Designing a nanobody against a DUF4936 family protein

A valine on a strand of the target, a DUF4936 family protein from a Rhodocyclaceae bacterium, offers a binder two things at once: a backbone to hydrogen-bond with and a nonpolar side chain to lean against. The starting nanobody uses both, and also covers a neighbouring helix.

Target sequence: MPGNGSELYIYYRLQPDALQALLPALREIQAALAADHGCRAALRRRRDDDTVMEIYSGLADPTALLVDLDARLDRIGFSRHLAADSGRHVERFECV

Starting nanobody: QVQLQESGGGLVQPGGSLRLSCAASGFTSDQDSTYWVRQAPEKGLEWVSTINEDNDEAYYKDSVKGRFTVSRDNAKNTLYLQMNSLKPEDAAQYYCAKIIWYRRSGSRGQQYRIYRGQGTQVTVSS

Modelled complex:
């Protein structure tokens, strides 16, 4: 099946100015994930605060993507940039 | 109580084969996927392969496709990674992993934690 209908929406808040510092690495990670998993990836920021949304779509196995993503984020020390009370929140959707 | 234990690592020459095992206990989910990841010295973790335990579908990182095969015992307590045509760049500590999902109070979204065992070392040298 072409890029299964599964989607992941991952959102979190970052420390001030962290997105600008992280953006090149996050784009590289998303490009690699898109290639390795045959998916589409996008990155969004909410207009009125520092909430960031990662969007992955067309996933055959969304949990495989999460394992790969987590490893890549660990390599860049991503968790150090999260706002104090923020984690990476995940919403999982399936094609109907 | 959640436990993962990898075994089967060792020293092998380039082109050789190894079969890794992952014993899992304390997991009660019936729709989990199990993952192989690896870490070379002074490098980050790298995803290697996944098997969906529900339907036995398997996925592989491009660099290992055709050389590695993941499979599962009928009892569903042990996962295997058959590694053929091993290359020096495959040398690493190999871990099996599972994702545990949870939700913080007051949060709409879920968060996750990845559990890994202590790993088993694969060394490839001539």
């Amino acid at each position: 099946m072409p890029g299964n209908g599964s989607e992941l929406y991952i959102y979190y808040r970052l420390q001030p100015d962290a997105l600008q510092a992280l953006l090149p690495a996050l784009r590289e990670i998303q490009a690699a994930l898109a290639a390795d998993h045959g998916c589409r990836a996008a990155l969004r920021r909410r207009r009125d605060d520092d909430t960031v949304m990662e969007i992955y779509s067309g996933l055959a196995d969304p949990t495989a993507l999460l394992v790969d993503l987590d490893a890549r984020l660990d390599r860049i020390g991503f968790s150090r940039h999260l706002a104090a009370d923020s984690g990476r929140h995940v919403e999982r959707f399936e094609c109907v | 109580q959640v436990q993962l234990q990898e075994s089967g690592g060792g020293l092998v020459q380039p082109g050789g084969s190894l079969r890794l095992s992952c014993a899992a206990s304390g997991f009660t989910s019936d729709q989990d996927s199990t993952y192989w990841v690896r870490q070379a010295p002074e490098k980050g973790l790298e995803w290697v392969s996944t098997i969906n335990e529900d339907n036995d579908e398997a996925y592989y990182k491009d660099s290992v496709k055709g050389r590695f095969t993941v499979s599962r015992d009928n009892a569903k307590n042990t996962l295997y990674l058959q590694m053929n045509s091993l290359k020096p760049e495959d040398a690493a500590q190999y871990y099996c992993a599972k994702i545990i999902w949870y939700r913080r109070s007051g949060s709409r979204g879920q968060q996750y934690r990845i559990y890994r065992g202590q790993g088993t070392q694969v060394t490839v040298s001539s």

All structures and binding outcomes here are computed predictions, and none comes from an assay. Residues are numbered sequentially along each chain, without an antibody numbering scheme. Each round makes replacements in the template, the best design so far.

Problem 1. Gly109, in the binder's CDR3 loop, makes a backbone hydrogen bond to target Tyr11. Is predicted binding lower or higher after G109V?

Solution. Lower, so the template stays. The valine rests against target His89, but the bond to Tyr11 is gone. A branched side chain probably restricts a loop shape that glycine adopts easily.

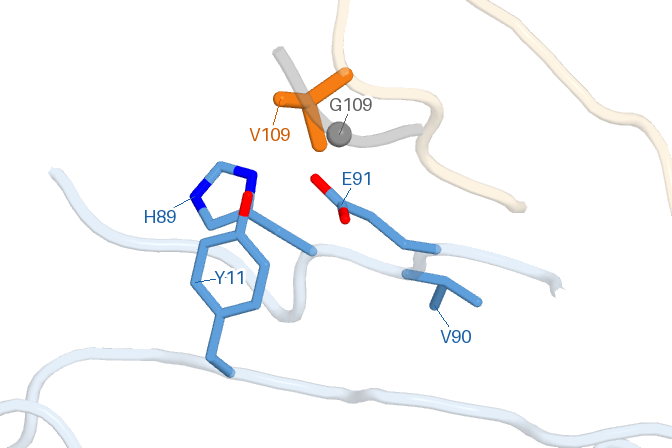
G109V, with the old residue in gray, the new one in orange, and target Tyr11, His89, Val90 and Glu91 in blue. Here and below, any dashes link polar atoms that lie close in one sampled model; a bond that most other predictions lack is treated as absent in the text.

Problem 2. In CDR3, Ile99 touches target Thr63 and Val67, while Gln110 pairs backbones with target Val90 and hydrogen-bonds to Arg92. Do I99T and Q110Y improve recognition of the target?

Solution. No, predicted recognition worsens, and both are dropped. Threonine keeps only the Thr63 contact, and tyrosine only the backbone pairing. Either the reduced nonpolar cover of the helix or the missing bond to Arg92 could be responsible.

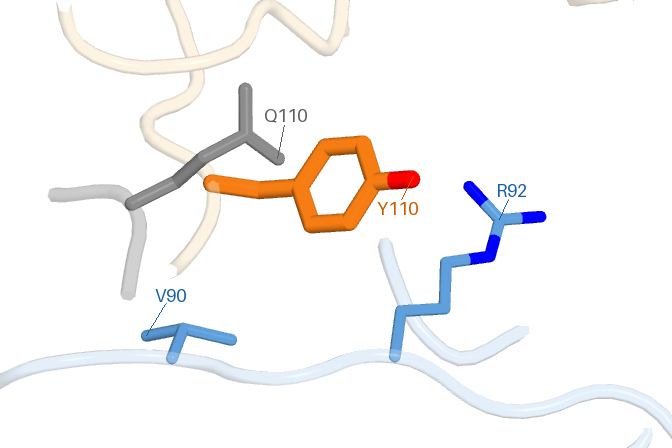
Q110Y beside target Val90 and Arg92.

Problem 3. Binder Gly109 bonds to target Tyr11. Tyr112, also in CDR3, lies against target Leu66, Asp70 and Val90 and hydrogen-bonds to that aspartate. Does the variant with G109E and Y112F lose or gain affinity?

Solution. It loses predicted affinity and is set aside. No reliable binding arrangement emerges, so contacts cannot explain the loss. Phenylalanine lacks tyrosine's hydroxyl and glutamate lacks glycine's backbone freedom, and either might matter.

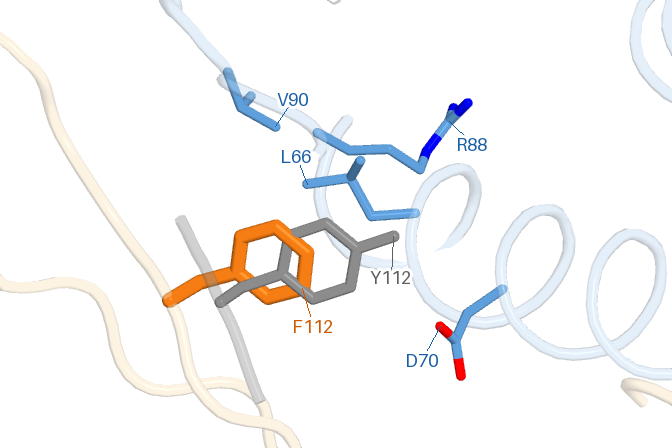
Y112F among target Leu66, Asp70, Arg88 and Val90.

Problem 4. Trp101 of CDR3 spans target Leu66, Val90 and Arg92, and binder Gly109 still bonds to target Tyr11. Would you expect W101L and G109S to loosen the binder's hold?

Solution. No, the modelled hold is about the same, and the template stays. Leucine reaches only Arg92, while serine touches and hydrogen-bonds to target His89. The small polar residue may make up for the lost ring contacts.

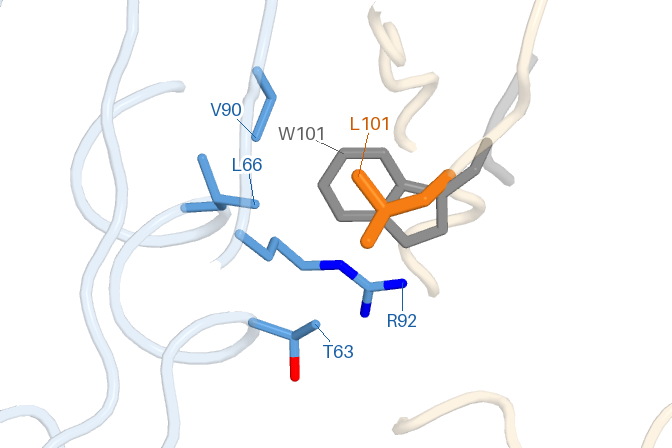
W101L with target Thr63, Leu66, Val90 and Arg92.

Problem 5. Binder Gln110 hydrogen-bonds to target Val90 and Arg92, and binder Tyr112 covers target Leu66, Asp70 and Val90. Is binding lower or higher after Q110E and Y112R?

Solution. Higher, by prediction, and this variant becomes the template. Glutamate keeps the backbone pairing and forms a salt bridge with Arg92, despite lying near target Glu91. The new arginine touches Leu66 and forms a salt bridge with Asp70. Complementary charges plausibly help, though this round cannot divide the credit.

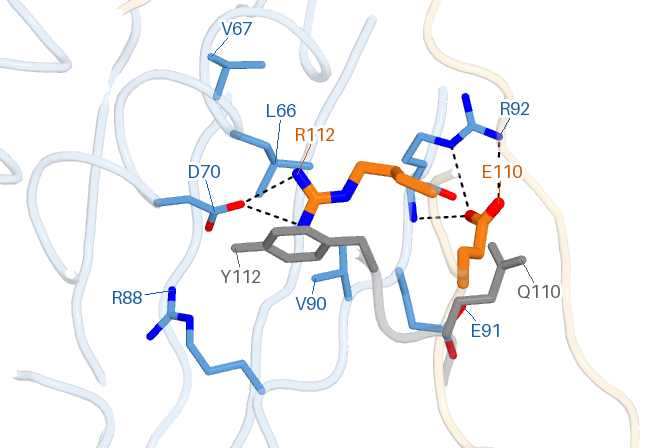
Q110E and Y112R with target Leu66, Asp70, Val90, Glu91 and Arg92.

Problem 6. In this template, Thr50 of CDR2 hydrogen-bonds to target Asp61, and Arg103 of CDR3 forms a salt bridge with target Glu91. Do T50D and R103Y improve recognition?

Solution. No, computed recognition worsens greatly, and neither is kept. The binder cannot be placed with confidence. One possible reason is that the pair puts a negative charge beside Asp61 while removing a positive partner from Glu91.

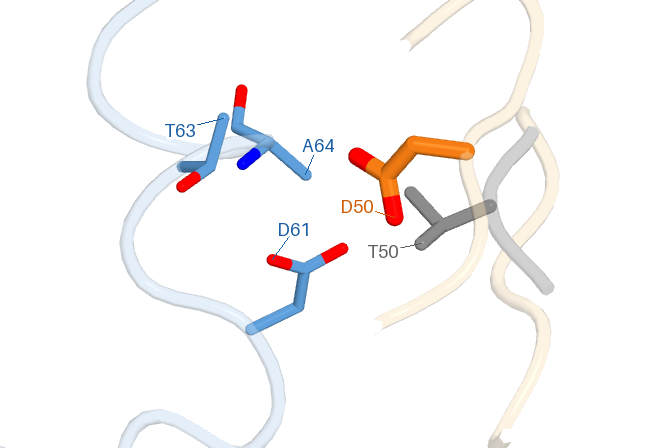
T50D near target Asp61, Thr63 and Ala64.

Problem 7. Ser107 of CDR3 has no lasting contact with the target in this template. Can you tell whether the S107R variant loses or gains affinity?

Solution. Neither gain nor loss is predicted, so serine stays. Arginine finds no steady partner either, which probably explains why its size and charge matter little.

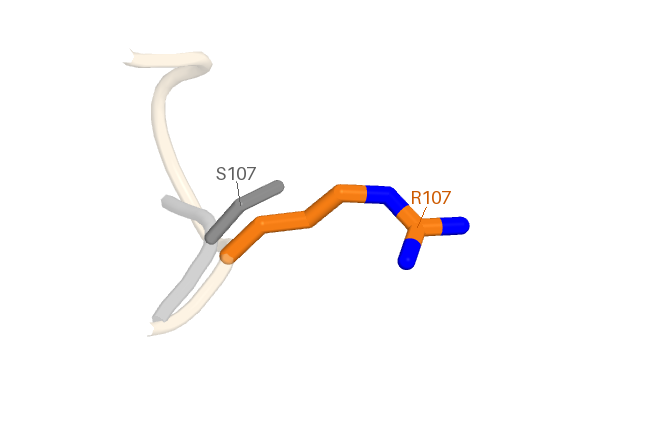
S107R, with no target residue close enough to be drawn.

Problem 8. Tyr35 of CDR1 lies against target Asp61, Thr63 and Ala64, and both it and binder Thr50 hydrogen-bond to that aspartate. Would you expect Y35Q and T50K to loosen the hold?

Solution. Yes, the predicted hold loosens, and the template stands. Glutamine touches target Val67 and lysine forms a salt bridge with Asp61, but binder Glu110 loses some of its contact with target Arg92. The new charge pair may not repay disturbance elsewhere.

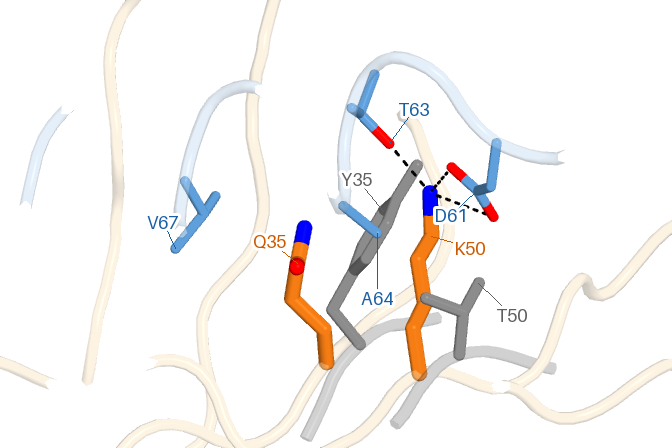
Y35Q and T50K with target Asp61, Thr63, Ala64 and Val67.

Problem 9. The backbone of binder Gly109 now bonds to target Glu91, and binder Arg112 meets target Leu66 and Asp70. Is binding lower or higher after G109I and R112P?

Solution. Much lower in the prediction, so both are discarded. The binder shifts, isoleucine has no steady partner, and proline touches target Leu66 and Val90 with no bridge to Asp70. Both replacements limit backbone freedom and may distort CDR3.

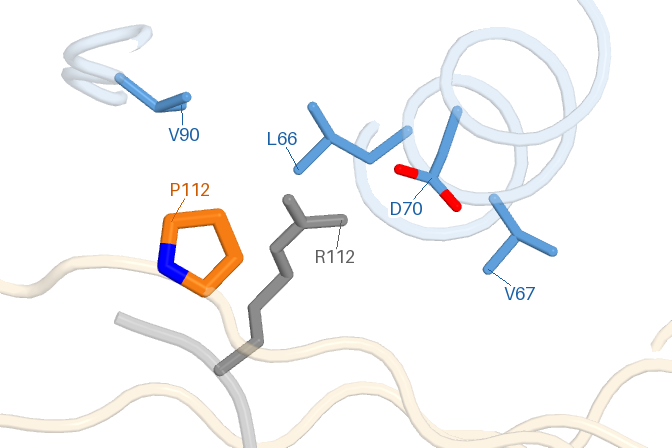
R112P with target Leu66, Val67, Asp70 and Val90.

Problem 10. Binder Trp101 hydrogen-bonds to target Thr63 and covers Leu66, Val90 and Arg92, while binder Arg112 pairs with target Asp70. Do W101L and R112Y improve recognition?

Solution. No, predicted recognition is essentially unaffected, and the template is retained. Leucine again touches only Arg92, while tyrosine lies on Leu66 and Val90 and hydrogen-bonds to Asp70. One ring may be covering the nonpolar patch that the other leaves.

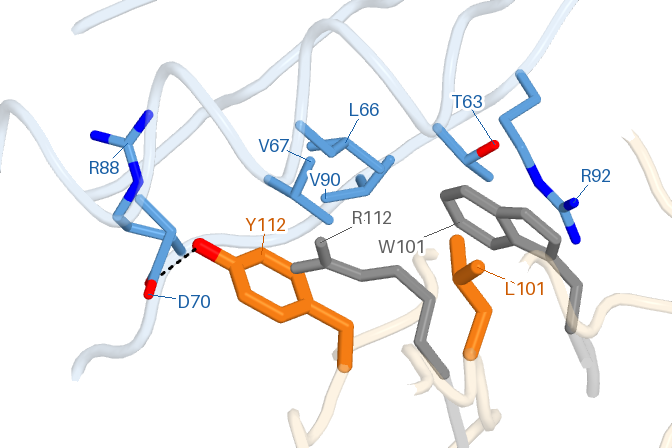
W101L and R112Y with target Thr63, Leu66, Asp70, Val90 and Arg92.

Problem 11. Binder Trp101 and Glu110 both contact target Val90 and Arg92, the glutamate through backbone pairing and a salt bridge. Does the variant with W101E and E110V lose or gain affinity?

Solution. Neither, as computed, and it is not carried forward. The binder shifts, its Val110 only grazes target Val90, and its Glu101 takes over the bridge to Arg92. This suggests that the target arginine can accept an acidic partner from either position.

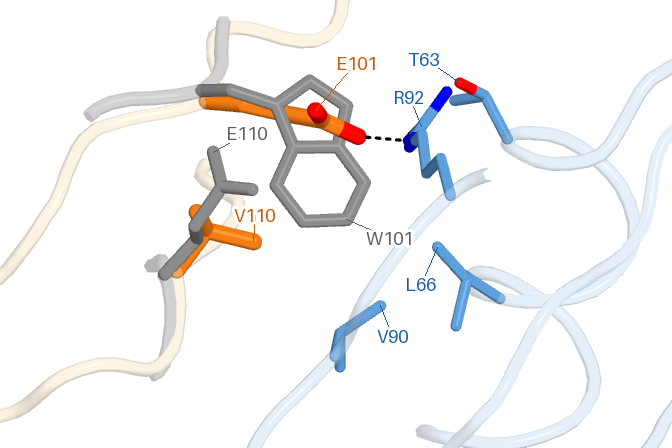
W101E and E110V with target Thr63, Leu66, Val90 and Arg92, the old binder laid onto the new pose.

Problem 12. Tyr59 of CDR2 rests on target Ala60, and binder Arg103 pairs with target Glu91. Would you expect Y59I and R103Q to loosen the hold?

Solution. No, the modelled hold hardly changes, and the template stays. Isoleucine touches target Ala60 and Asp61, while glutamine has no stable contact. The bridge to Glu91 appears dispensable, at least alongside this isoleucine.

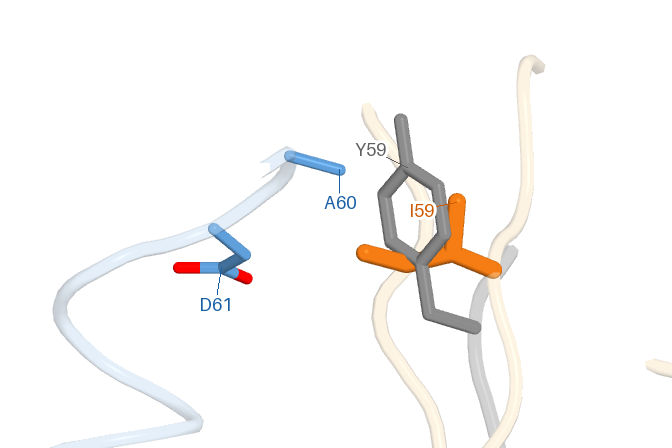
Y59I beside target Ala60 and Asp61.

Problem 13. Binder Arg103 and Glu110 form salt bridges with target Glu91 and Arg92, respectively. Is binding lower or higher after R103H and E110H?

Solution. Predicted binding is far lower, and the pair is dropped. There is no dependable pose to inspect. Histidine is mostly uncharged, so both bridges to the strand are probably lost, with no new acid to serve Arg92.

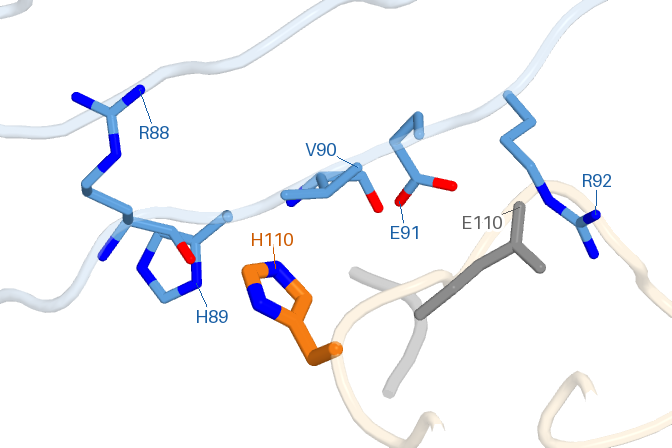
E110H laid onto the earlier design's pose, with target His89, Val90, Glu91 and Arg92.

Problem 14. Binder Thr50 bonds to target Asp61, and binder Glu110 pairs with target Arg92. Do T50K and E110K improve recognition?

Solution. No, modelled recognition worsens sharply, so the template remains. The binder's position is uncertain. Lysine at 110 would be expected to repel Arg92, but T50K also appears in the losing pair of round 8 and may contribute.

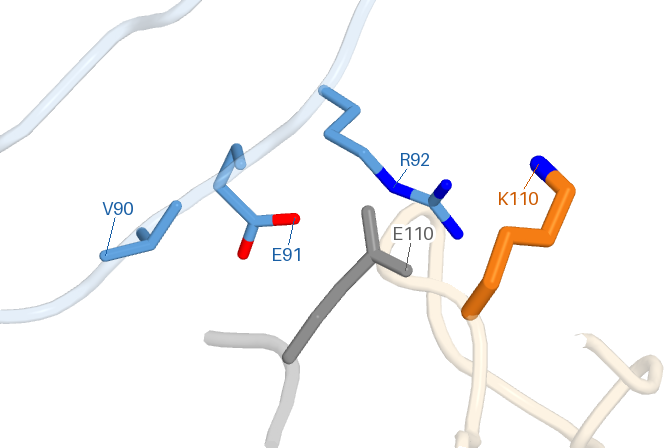
E110K laid onto the earlier design's pose, with target Val90, Glu91 and Arg92.

Problem 15. Binder Tyr35 hydrogen-bonds to target Asp61 and sits against Thr63 and Ala64 at the start of the helix. Can you tell whether the Y35S variant loses or gains affinity?

Solution. It gains predicted affinity and becomes the template. Serine touches target Val67. Binder Ser33 and Thr50 settle onto target Thr63 and Ala64, and the backbone of framework Leu45 bonds to target Arg75, although CDR3 gives up some helix contacts. A smaller side chain may let this face of the nanobody seat better.

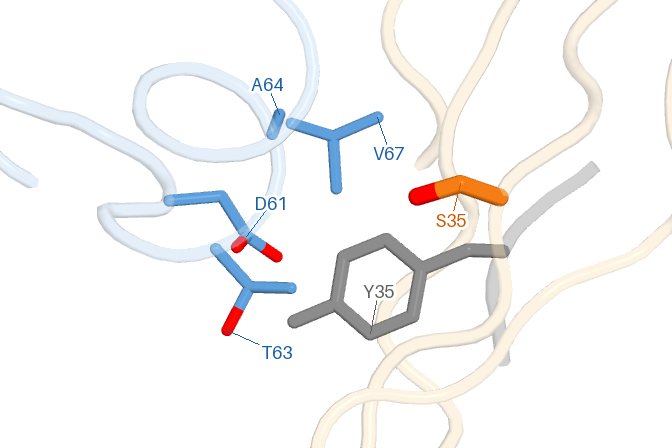
Y35S with target Asp61, Thr63, Ala64 and Val67.

Problem 16. Asn52 of CDR2 just brushes target Asp61, and binder Trp101 covers target Leu66, Val90 and Arg92. Would you expect N52D and W101E to loosen the hold?

Solution. Yes, the computed hold loosens greatly, and neither is kept. Binder Glu101 bridges to Arg92 but leaves the nonpolar patch. Binder Asp52 puts like charge beside target Asp61, which loses its bond to binder Ser33. Since W101E is tolerated in round 11, repulsion at Asp61 is a reasonable suspect, though having acids at both 101 and 110 may also matter.

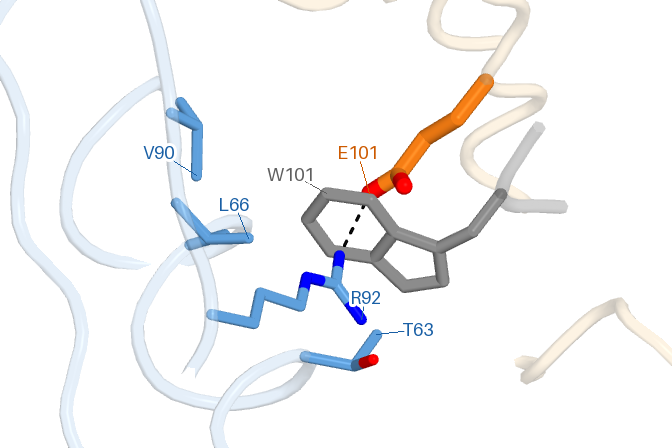
W101E with target Thr63, Leu66, Val90 and Arg92.

Problem 17. Binder Arg112 forms a salt bridge with target Asp70, which Ile114 of CDR3 scarcely reaches. Is binding lower or higher after R112Y and I114V?

Solution. Higher in the prediction, and both enter the template. Tyrosine lies across target Leu66, Asp70 and Val90, and valine fits against target Val67 and Asp70. Binder Ile99 also reaches target Leu66. Broader packing seems to outweigh the lost salt bridge, though neither replacement is tested alone.

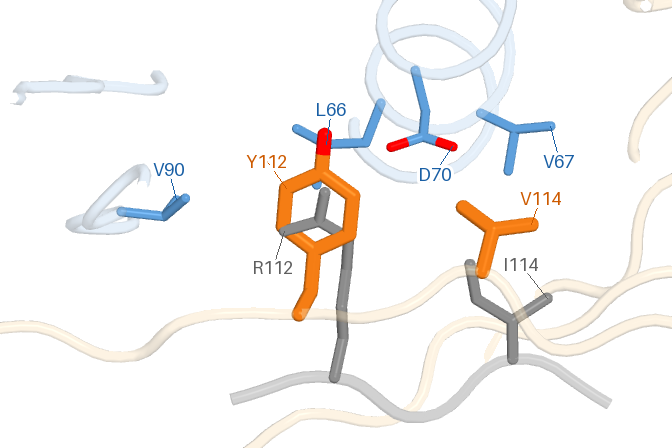
R112Y and I114V with target Leu66, Val67, Asp70 and Val90.

Problem 18. Ser33 of CDR1 hydrogen-bonds to target Asp61 and touches Thr63. Does S33A improve recognition?

Solution. No, predicted recognition is about the same, so serine stays. Alanine makes no lasting contact, but binder Asn52 picks up a hydrogen bond to Asp61, which may compensate.

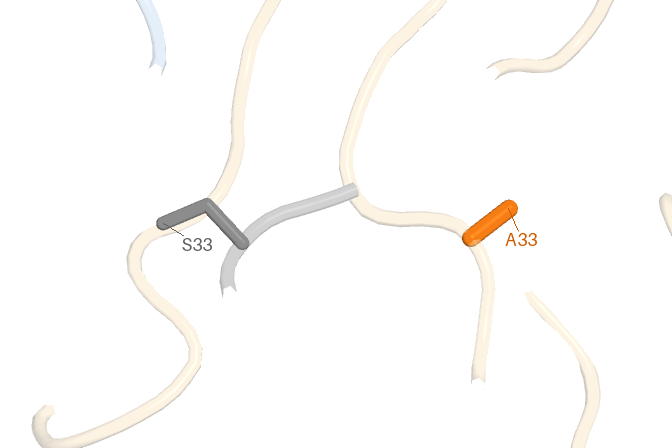
S33A, with the old binder laid onto the new pose and no target residue close enough to be drawn.

The best design is the template from round 17. It differs from the start by Y35S, Q110E and I114V, position 112 having returned to tyrosine. It is predicted to bind far better than the starting nanobody, and its interface is modelled with confidence.

Final nanobody: QVQLQESGGGLVQPGGSLRLSCAASGFTSDQDSTSWVRQAPEKGLEWVSTINEDNDEAYYKDSVKGRFTVSRDNAKNTLYLQMNSLKPEDAAQYYCAKIIWYRRSGSRGEQYRVYRGQGTQVTVSS

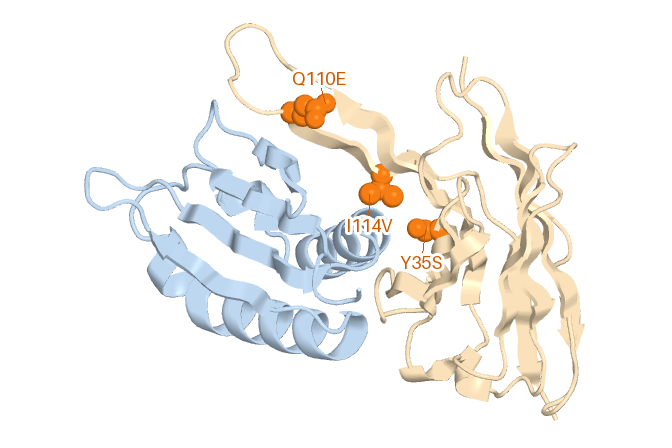
The whole final complex, with the target in pale blue, the binder in pale orange and the side chains that differ from the start as orange spheres.

Along the target's strand, the predictions favor a CDR3 that pairs backbones with Val90 and offers an acid to Arg92, as binder Glu110 does. They favor aromatic cover of target Leu66 and Val90, supplied by binder Trp101 and Tyr112, although leucine at 101 and arginine at 112 are workable in some combinations. Against the helix, they favor a small serine at binder position 35 and aliphatic side chains at 99 and 114. Framework Leu45, Trp47 and Lys61 also contact the target but are never varied.

The predictions disfavor branched side chains at binder position 109, where the best design keeps glycine. On the less certain evidence of paired replacements, they also disfavor acids at binder positions 50 and 52 near target Asp61, lysine at 50, proline at 112, and tyrosine, histidine or lysine at 110, facing target Arg92.